# Designing a nanobody against tubulin-specific chaperone A

The target is tubulin-specific chaperone A from Tilletia, or possibly one domain of it.

Target sequence: MSNPILFEASSVGAQAANEAFDAYQHTLNKDADRLDHAEAKSQLIRKVRLIVDAAIDRFQEQNDDIVSPDARKEARTVAEEAVVTLLDSEGVRDLQATS

Starting nanobody: QVQLQESGGGLVQAGGSLRLSCAASGSIESFDALGWYRQAPGKQRELVAVITKRVTNYADSVKGRFTISRDNAKNTVYLQMDSLRPEDTAVYYCNAKKYGESITQYWGQGTQVTVSS

The predicted pose of the binder on its target:
Amino acid sequence: MSNPILFEASSVGAQAANEAFDAYQHTLNKDADRLDHAEAKSQLIRKVRLIVDAAIDRFQEQNDDIVSPDARKEARTVAEEAVVTLLDSEGVRDLQATS
Amino acid sequence: QVQLQESGGGLVQAGGSLRLSCAASGSIESFDALGWYRQAPGKQRELVAVITKRVTNYADSVKGRFTISRDNAKNTVYLQMDSLRPEDTAVYYCNAKKYGESITQYWGQGTQVTVSS
């Protein structure tokens, strides 16, 4: 089989984080008073889970195949951790930038 | 459509370093995920590292030792491999994925990395 790894949980999760964060940044640019960090984190985690699940559903439908529960969980975990890291790097003031 | 060519593999002693390169025949910016996979004899091909627009991720076994990077101007993806161990011995493959309504992917031919003790 020349292409054995079509679905790959880590890559799916990383791309989901990119998509969710791009959408969040677009929204942030329009909402000047919007920023409760905890609320943003919760929204982003919810968004990445939806994106991962949708990507998996499309994969399964297109390939007539089942993504294992472990692979789905891994993709979600990667996405959640990545989007929180992105939020923290963008939404946290650097209180030590000038020390 | 897009061709990927790995280079930089070889024989190295444990504790040593290698840098793998993956040259693409077209723009790597058009892909959603670029990555390195490896396959040891008798084992399944496994992810080593993935790089996307904003996010990188690594297999647990290589975290802290390997670094994936990209040079969009040269259409090249790199894997810097430090503190190599005999268990890193494998054929390393470059992969590029695009996520649309279905997943499109391309593979390189592979480059052998052999780590001696």
């Amino acid at each position: 089989m020349s292409n054995p790894i079509l679905f790959e949980a880590s890559s799916v999760g990383a791309q989901a984080a990119n998509e969710a964060f791009d959408a969040y940044q677009h929204t942030l640019n329009k909402d000047a008073d919007r920023l409760d960090h905890a609320e943003a984190k919760s929204q982003l985690i919810r968004k990445v889970r939806l994106i991962v699940d949708a990507a998996i559903d499309r994969f399964q439908e297109q390939n007539d195949d089942i993504v294992s529960p472990d692979a789905r969980k891994e993709a979600r975990t990667v996405a959640e951790e990545a989007v929180v890291t992105l939020l923290d790097s963008e939404g946290v003031r650097d209180l030590q930038a000038t020390s | 459509q897009v061709q990927l060519q790995e280079s930089g593999g070889g024989l190295v002693q444990a504790g040593g370093s290698l840098r793998l390169s993956c040259a693409a025949s077209g723009s790597i910016e058009s892909f959603d995920a670029l990555g390195w996979y490896r396959q040891a004899p008798g084992k399944q091909r496994e992810l080593v590292a993935v790089i996307t627009k904003r996010v990188t991720n690594y297999a647990d076994s290589v975290k802290g030792r390997f670094t994936i990077s990209r040079d969009n101007a040269k259409n090249t993806v790199y894997l810097q491999m430090d503190s190599l161990r005999p268990e890193d011995t494998a054929v390393y493959y470059c992969n590029a994925k695009k996520y649309g309504e279905s997943i499109t992917q391309y593979w390189g031919q592979g480059t052998q990395v052999t780590v001696s003790s």

All structures and binding effects here are computed estimates that only experiments could confirm.

## The CDR2 and CDR3 contacts

Q: With tryptophan's smaller aromatic cousin, tyrosine, in place of the nanobody's Arg54 (numbering sequentially along each chain), how well does it bind?

A: Probably far less well, so the starting sequence remains the working design. This CDR2 arginine lies against the target's Asn18, Phe21 and Leu86, forms a salt bridge with Asp22, and hydrogen-bonds to Gln25 and, through its backbone, Asn18. With tyrosine, no reliable binding arrangement emerges, plausibly because the ring lacks arginine's flexible reach and positive tip.

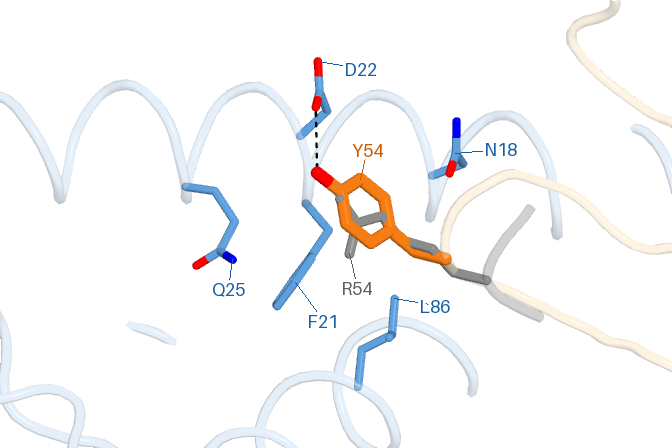
Tyrosine (orange) in place of Arg54 (gray), with target residues Asn18, Phe21, Asp22, Gln25 and Leu86 in blue. Here and below, any dashes link polar atoms that lie close in one sampled model; a bond that most other predictions lack is treated as absent in the text.

Q: Would we regret ordering asparagine in place of Tyr99 together with phenylalanine in place of Ile103?

A: Probably; predicted binding gets worse. In CDR3, Tyr99 rests on the target's Ser11, Val12 and Gln15, and Ile103 on its Leu6. The new design's placement is uncertain, and we cannot assign blame between the swaps.

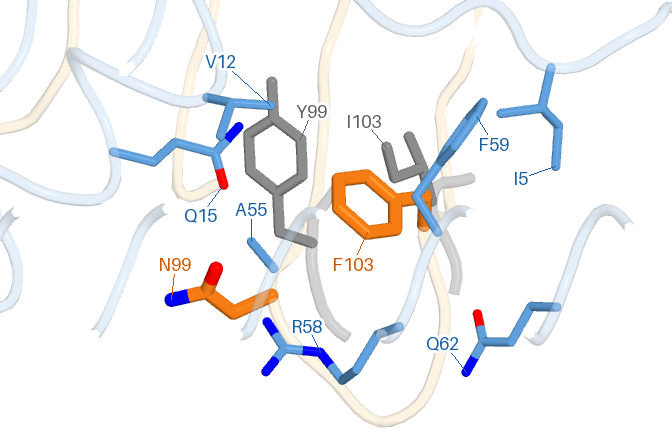
Asparagine in place of Tyr99 and phenylalanine in place of Ile103, near target Ile5, Val12, Gln15, Arg58 and Phe59.

Q: Is isoleucine in place of Thr56 deleterious to binding?

A: No, it is predicted to help, and this becomes the working design. Neither residue at this CDR2 position holds a lasting contact with the target. Elsewhere, the nanobody's Thr52 leaves target Ala14, and its Gln105 loses a hydrogen bond to the target's Ile5 backbone. The contacts do not explain the gain.

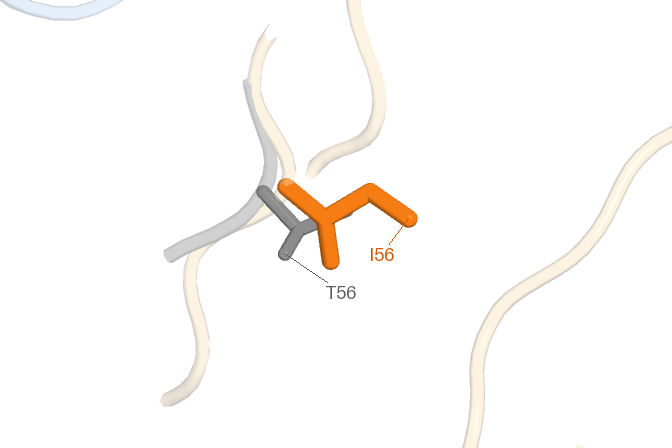
Isoleucine in place of Thr56, with no target residue close enough to draw.

Q: Is asparagine in place of Gln105 an improvement on the working design?

A: No, the prediction is a large step backward. Gln105, in CDR3, sits against the target's Leu6, while the asparagine design finds no dependable fit. The amide survives but the chain is a carbon shorter, so reach may matter here.

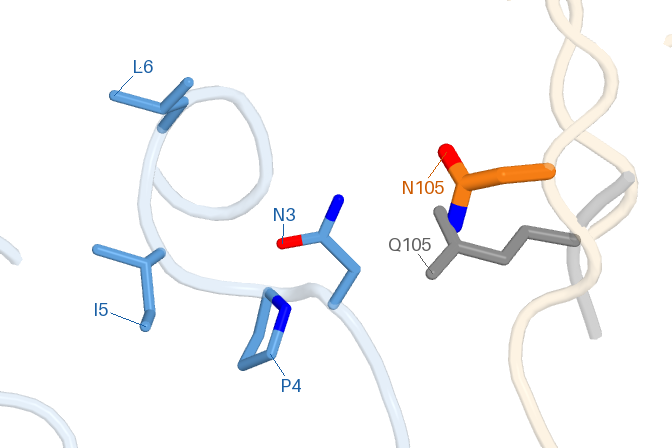
Asparagine in place of Gln105, beside target Asn3, Pro4, Ile5 and Leu6.

Q: What should we expect from histidine in place of Lys53 plus tyrosine in place of Asn57?

A: Binding is likely much impaired. In CDR2, Lys53 makes a salt bridge with target Asp22, and Asn57 hydrogen-bonds to target Ser10. Histidine is mostly uncharged and tyrosine is bulky, so either could explain why the complex becomes uncertain.

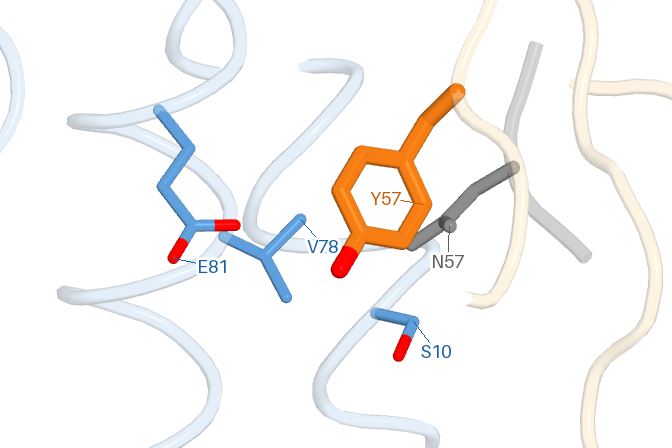
Tyrosine in place of Asn57, near target Ser10, Val78 and Glu81.

## Along CDR3 and across to CDR1

Q: How well does the nanobody bind with isoleucine in place of Glu101?

A: Probably far less well. Glu101 only grazes the target's Arg58 and Gln62, yet isoleucine leaves the binding arrangement unresolved. Perhaps a negative charge suits the neighborhood of Arg58 better than a branched hydrocarbon does.

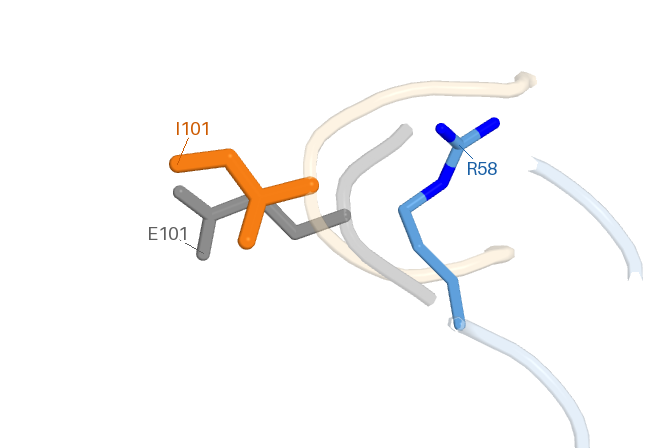
Isoleucine in place of Glu101, near target Arg58.

Q: Is valine in place of Tyr99 a swap we would regret?

A: Probably; predicted binding falls sharply. In the working design the tyrosine leans on target Gln15, and with valine no convincing complex forms. A short side chain presumably cannot cover the helix surface as the ring does.

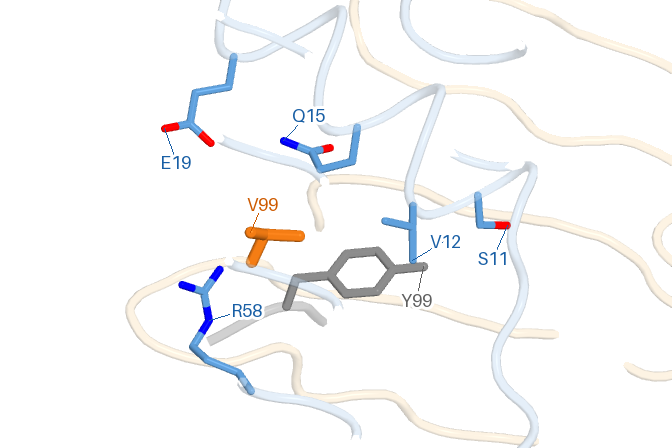
Valine in place of Tyr99, with target Ser11, Val12, Gln15, Glu19 and Arg58.

Q: Does arginine in place of Lys98 harm binding?

A: Yes, it is predicted to be deleterious, so we keep lysine. Both are positively charged and neither engages the target consistently, so the contacts offer no reason for the loss.

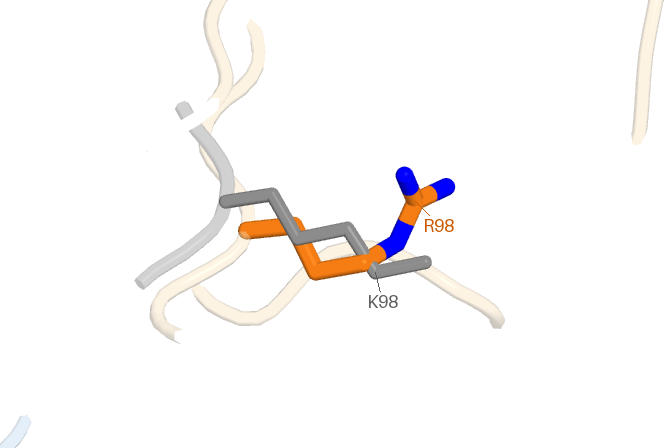
Arginine in place of Lys98, with no target residue within drawing range.

Q: Does alanine in place of Gly100 improve on the working design?

A: No, it is computed to be a long step backward. Gly100 just brushes target Arg58, and the alanine design cannot be placed with confidence. Glycine permits backbone angles that other residues resist, and CDR3 may need that freedom.

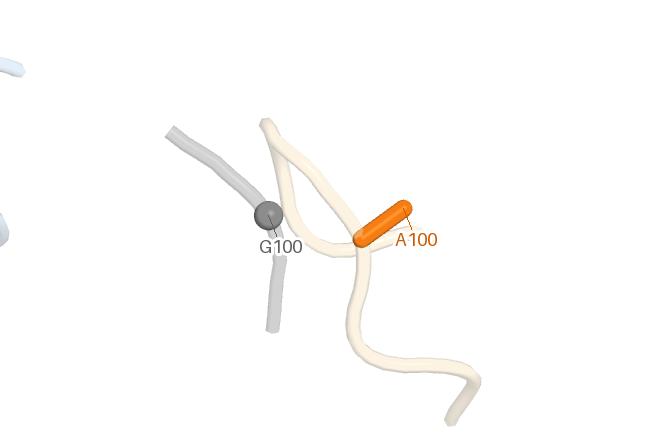
Alanine in place of Gly100, with no target residue near enough to show.

Q: What is the expected outcome of asparagine in place of Asp32 with glutamate in place of Thr104?

A: Likely much weaker binding. Position 32, in CDR1, meets target Gln15 before and after, while position 104, in CDR3, has no regular partner either way. One swap removes a negative charge and the other adds one, but the contacts single out neither.

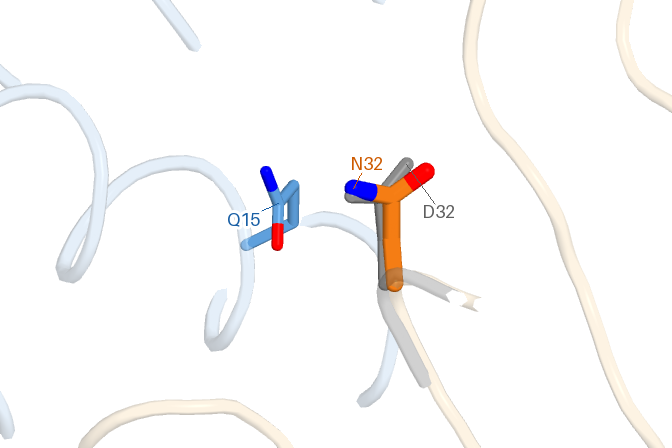
Asparagine in place of Asp32, beside target Gln15.

Q: With aspartate in place of Tyr99, how does binding fare?

A: Probably far worse. The ring that lay against target Gln15 gives way to a small charged group, and the fit becomes unreliable. Asparagine (in a paired swap), valine and aspartate differ in polarity but all lack the ring, which suggests that its broad surface matters.

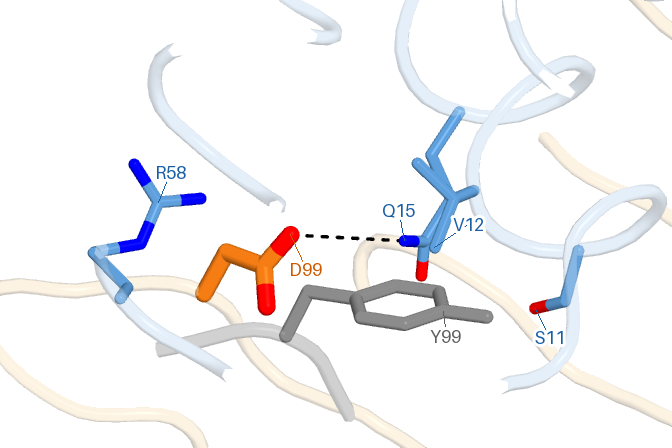
Aspartate in place of Tyr99, with target Ser11, Val12, Gln15 and Arg58.

Q: Would we regret proline in place of Ser102?

A: No, it improves predicted binding and joins Ile56 in the working design. Serine skims target Gln62, whereas proline settles against it. The nanobody's Tyr99 gains hydrogen bonds to target Ser11 and, through its backbone, Arg58, and framework Tyr37 reaches target Leu6, although Asn57 loses its bond to target Ser10. Proline restricts the backbone and may hold CDR3 in a favorable shape.

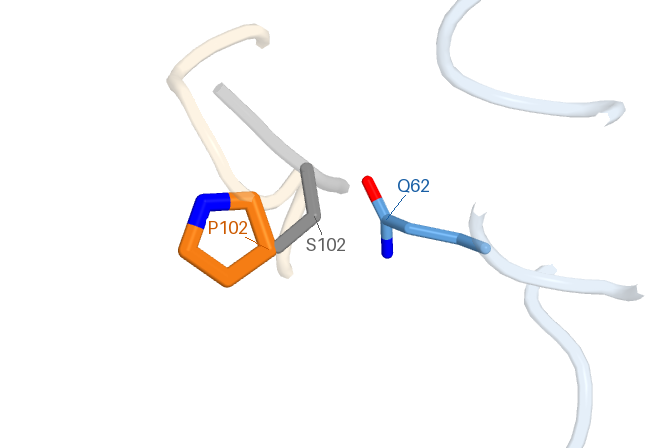
Proline in place of Ser102, next to target Gln62.

## Around the target's Gln15 and Asp22

Q: Is glutamate in place of Arg54 deleterious?

A: Yes, severely so in the prediction. Arginine's salt bridge to target Asp22 and its contacts with Asn18, Phe21, Gln25 and Leu86 give way to an ill-defined complex. Reversing the charge would set one acid beside another, which probably causes repulsion.

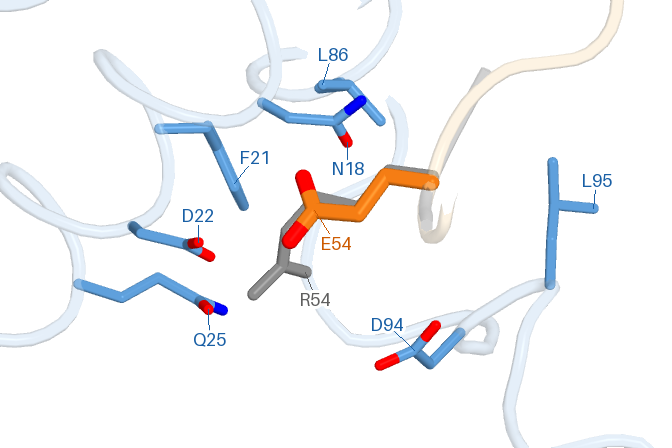
Glutamate in place of Arg54, laid onto the earlier design's pose, with target Asn18, Phe21, Asp22, Gln25 and Leu86.

Q: Is tyrosine in place of Asp32, combined with serine in place of Arg54, an improvement?

A: No, it is a large predicted setback, with no trustworthy arrangement. Tyrosine adds bulk where Asp32 meets target Gln15, and serine has neither the length to lie along target Phe21 and Leu86 nor the charge to pair with Asp22. Losing arginine fits the earlier results, though we cannot separate the swaps.

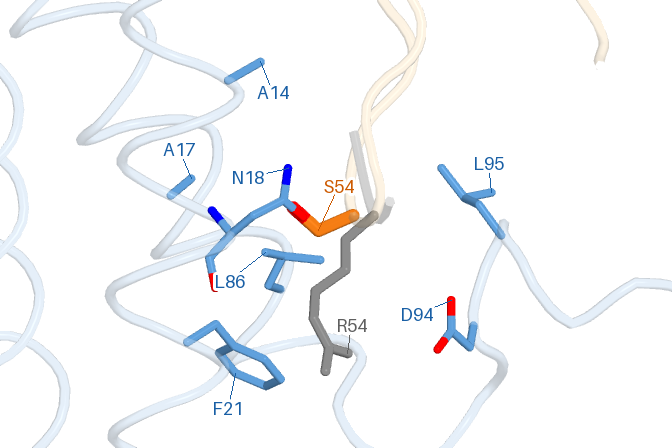
Serine in place of Arg54, laid onto the earlier design's pose, with target Ala14, Ala17, Asn18, Phe21 and Leu86.

## CDR3 and its neighbors

Q: What should we expect from histidine in place of Pro102?

A: Binding is likely much impaired. Histidine still lies against target Gln62, and the nanobody's Asn57 recovers its bond to target Ser10. However, Tyr37 leaves target Leu6, and Tyr99 loses both target Val12 and its backbone bond to Arg58. Since serine and histidine both trail proline, loop shape seems to matter more than simply touching Gln62.

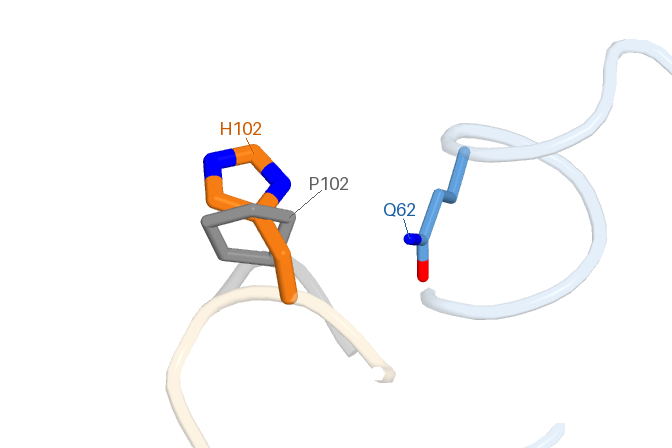
Histidine in place of Pro102, next to target Gln62.

Q: How well does the nanobody bind with asparagine in place of Asp32 and arginine in place of Lys98?

A: Probably better than before, and both swaps enter the working design. Asn32 touches target Gln15 more lightly than aspartate did, and Arg98, like lysine, has no stable partner. In CDR2, Thr52 gains target Gln15 and Asn18, and Val55 gains Asn18, while CDR3's Tyr99 loses its Ser11 hydrogen bond and its Val12 contact. Each swap appeared in a poorer design before Pro102 arrived, so context may matter, and neither earns the credit alone.

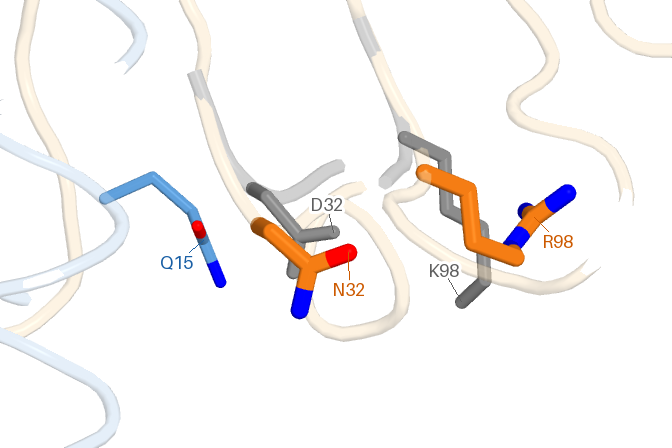
Asparagine in place of Asp32 and arginine in place of Lys98, with target Gln15.

Q: Would we regret ordering aspartate in place of Lys97?

A: No, predicted binding improves, and we carry it forward. Lysine hydrogen-bonds to the target's Leu6 backbone and rests on Phe59, whereas aspartate merely grazes Ser11. The nanobody's Ile103 now meets target Ile5, and Gln105 meets Leu6. Lost are Thr52's contact with target Gln15, Tyr99's backbone bond to target Arg58 and Gln105's bond to the target's Pro4 backbone. The shorter side chain may let CDR3 settle differently, though the contacts do not clearly explain the gain.

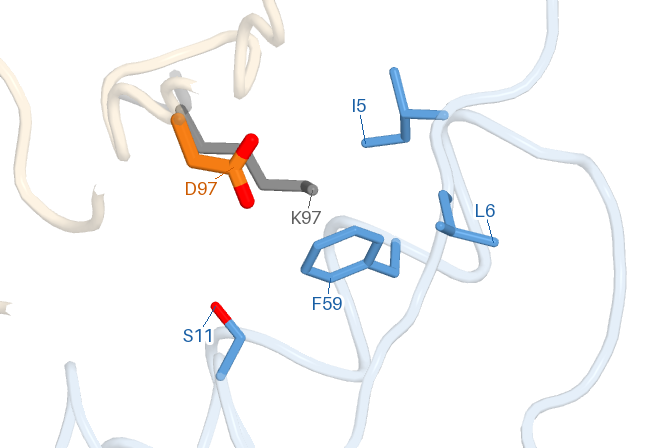
Aspartate in place of Lys97, with target Ile5, Leu6, Ser11 and Phe59.

## What the target wants

The best design carries Asn32, Ile56, Asp97, Arg98 and Pro102. It is predicted to bind far better than the starting nanobody, with a confidently modelled interface.

Final nanobody: QVQLQESGGGLVQAGGSLRLSCAASGSIESFNALGWYRQAPGKQRELVAVITKRVINYADSVKGRFTISRDNAKNTVYLQMDSLRPEDTAVYYCNADRYGEPITQYWGQGTQVTVSS

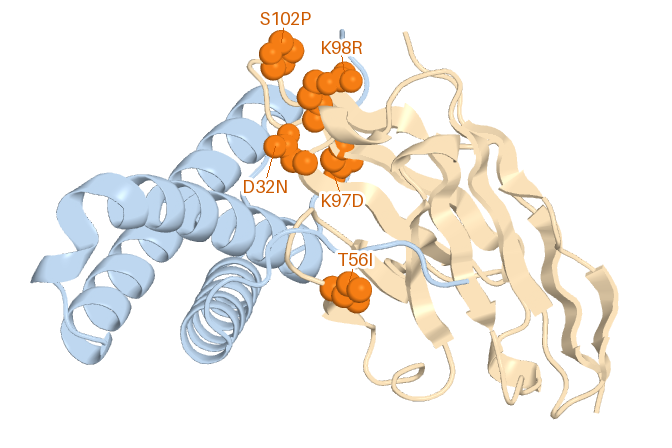
The final complex, with the target pale blue, the nanobody pale orange and the side chains that differ from the start as orange spheres.

In CDR2, the predictions favor a long, positive arginine at 54, spanning the target's Asn18, Phe21 and Leu86 and pairing with Asp22. Compact Thr52 and Val55 cover target Ala14, and polar Asn57 bonds to target Ser10.

In CDR3, they favor an aromatic ring at 99 against target Gln15 and Phe59, glycine at 100 bonding through its backbone to Arg58, glutamate at 101, and rigid proline at 102 against Gln62. Hydrophobic Ile103, the full length of Gln105, and framework Tyr37 and Trp107 engage the target's loop around Ile5 and Leu6. Ile56, Asp97 and the Asn32–Arg98 pair are also favored, for less evident reasons.

The predictions argue against giving up Arg54, shrinking Tyr99 or Gln105, adding a side chain at 100, putting isoleucine at 101, or trading away Pro102.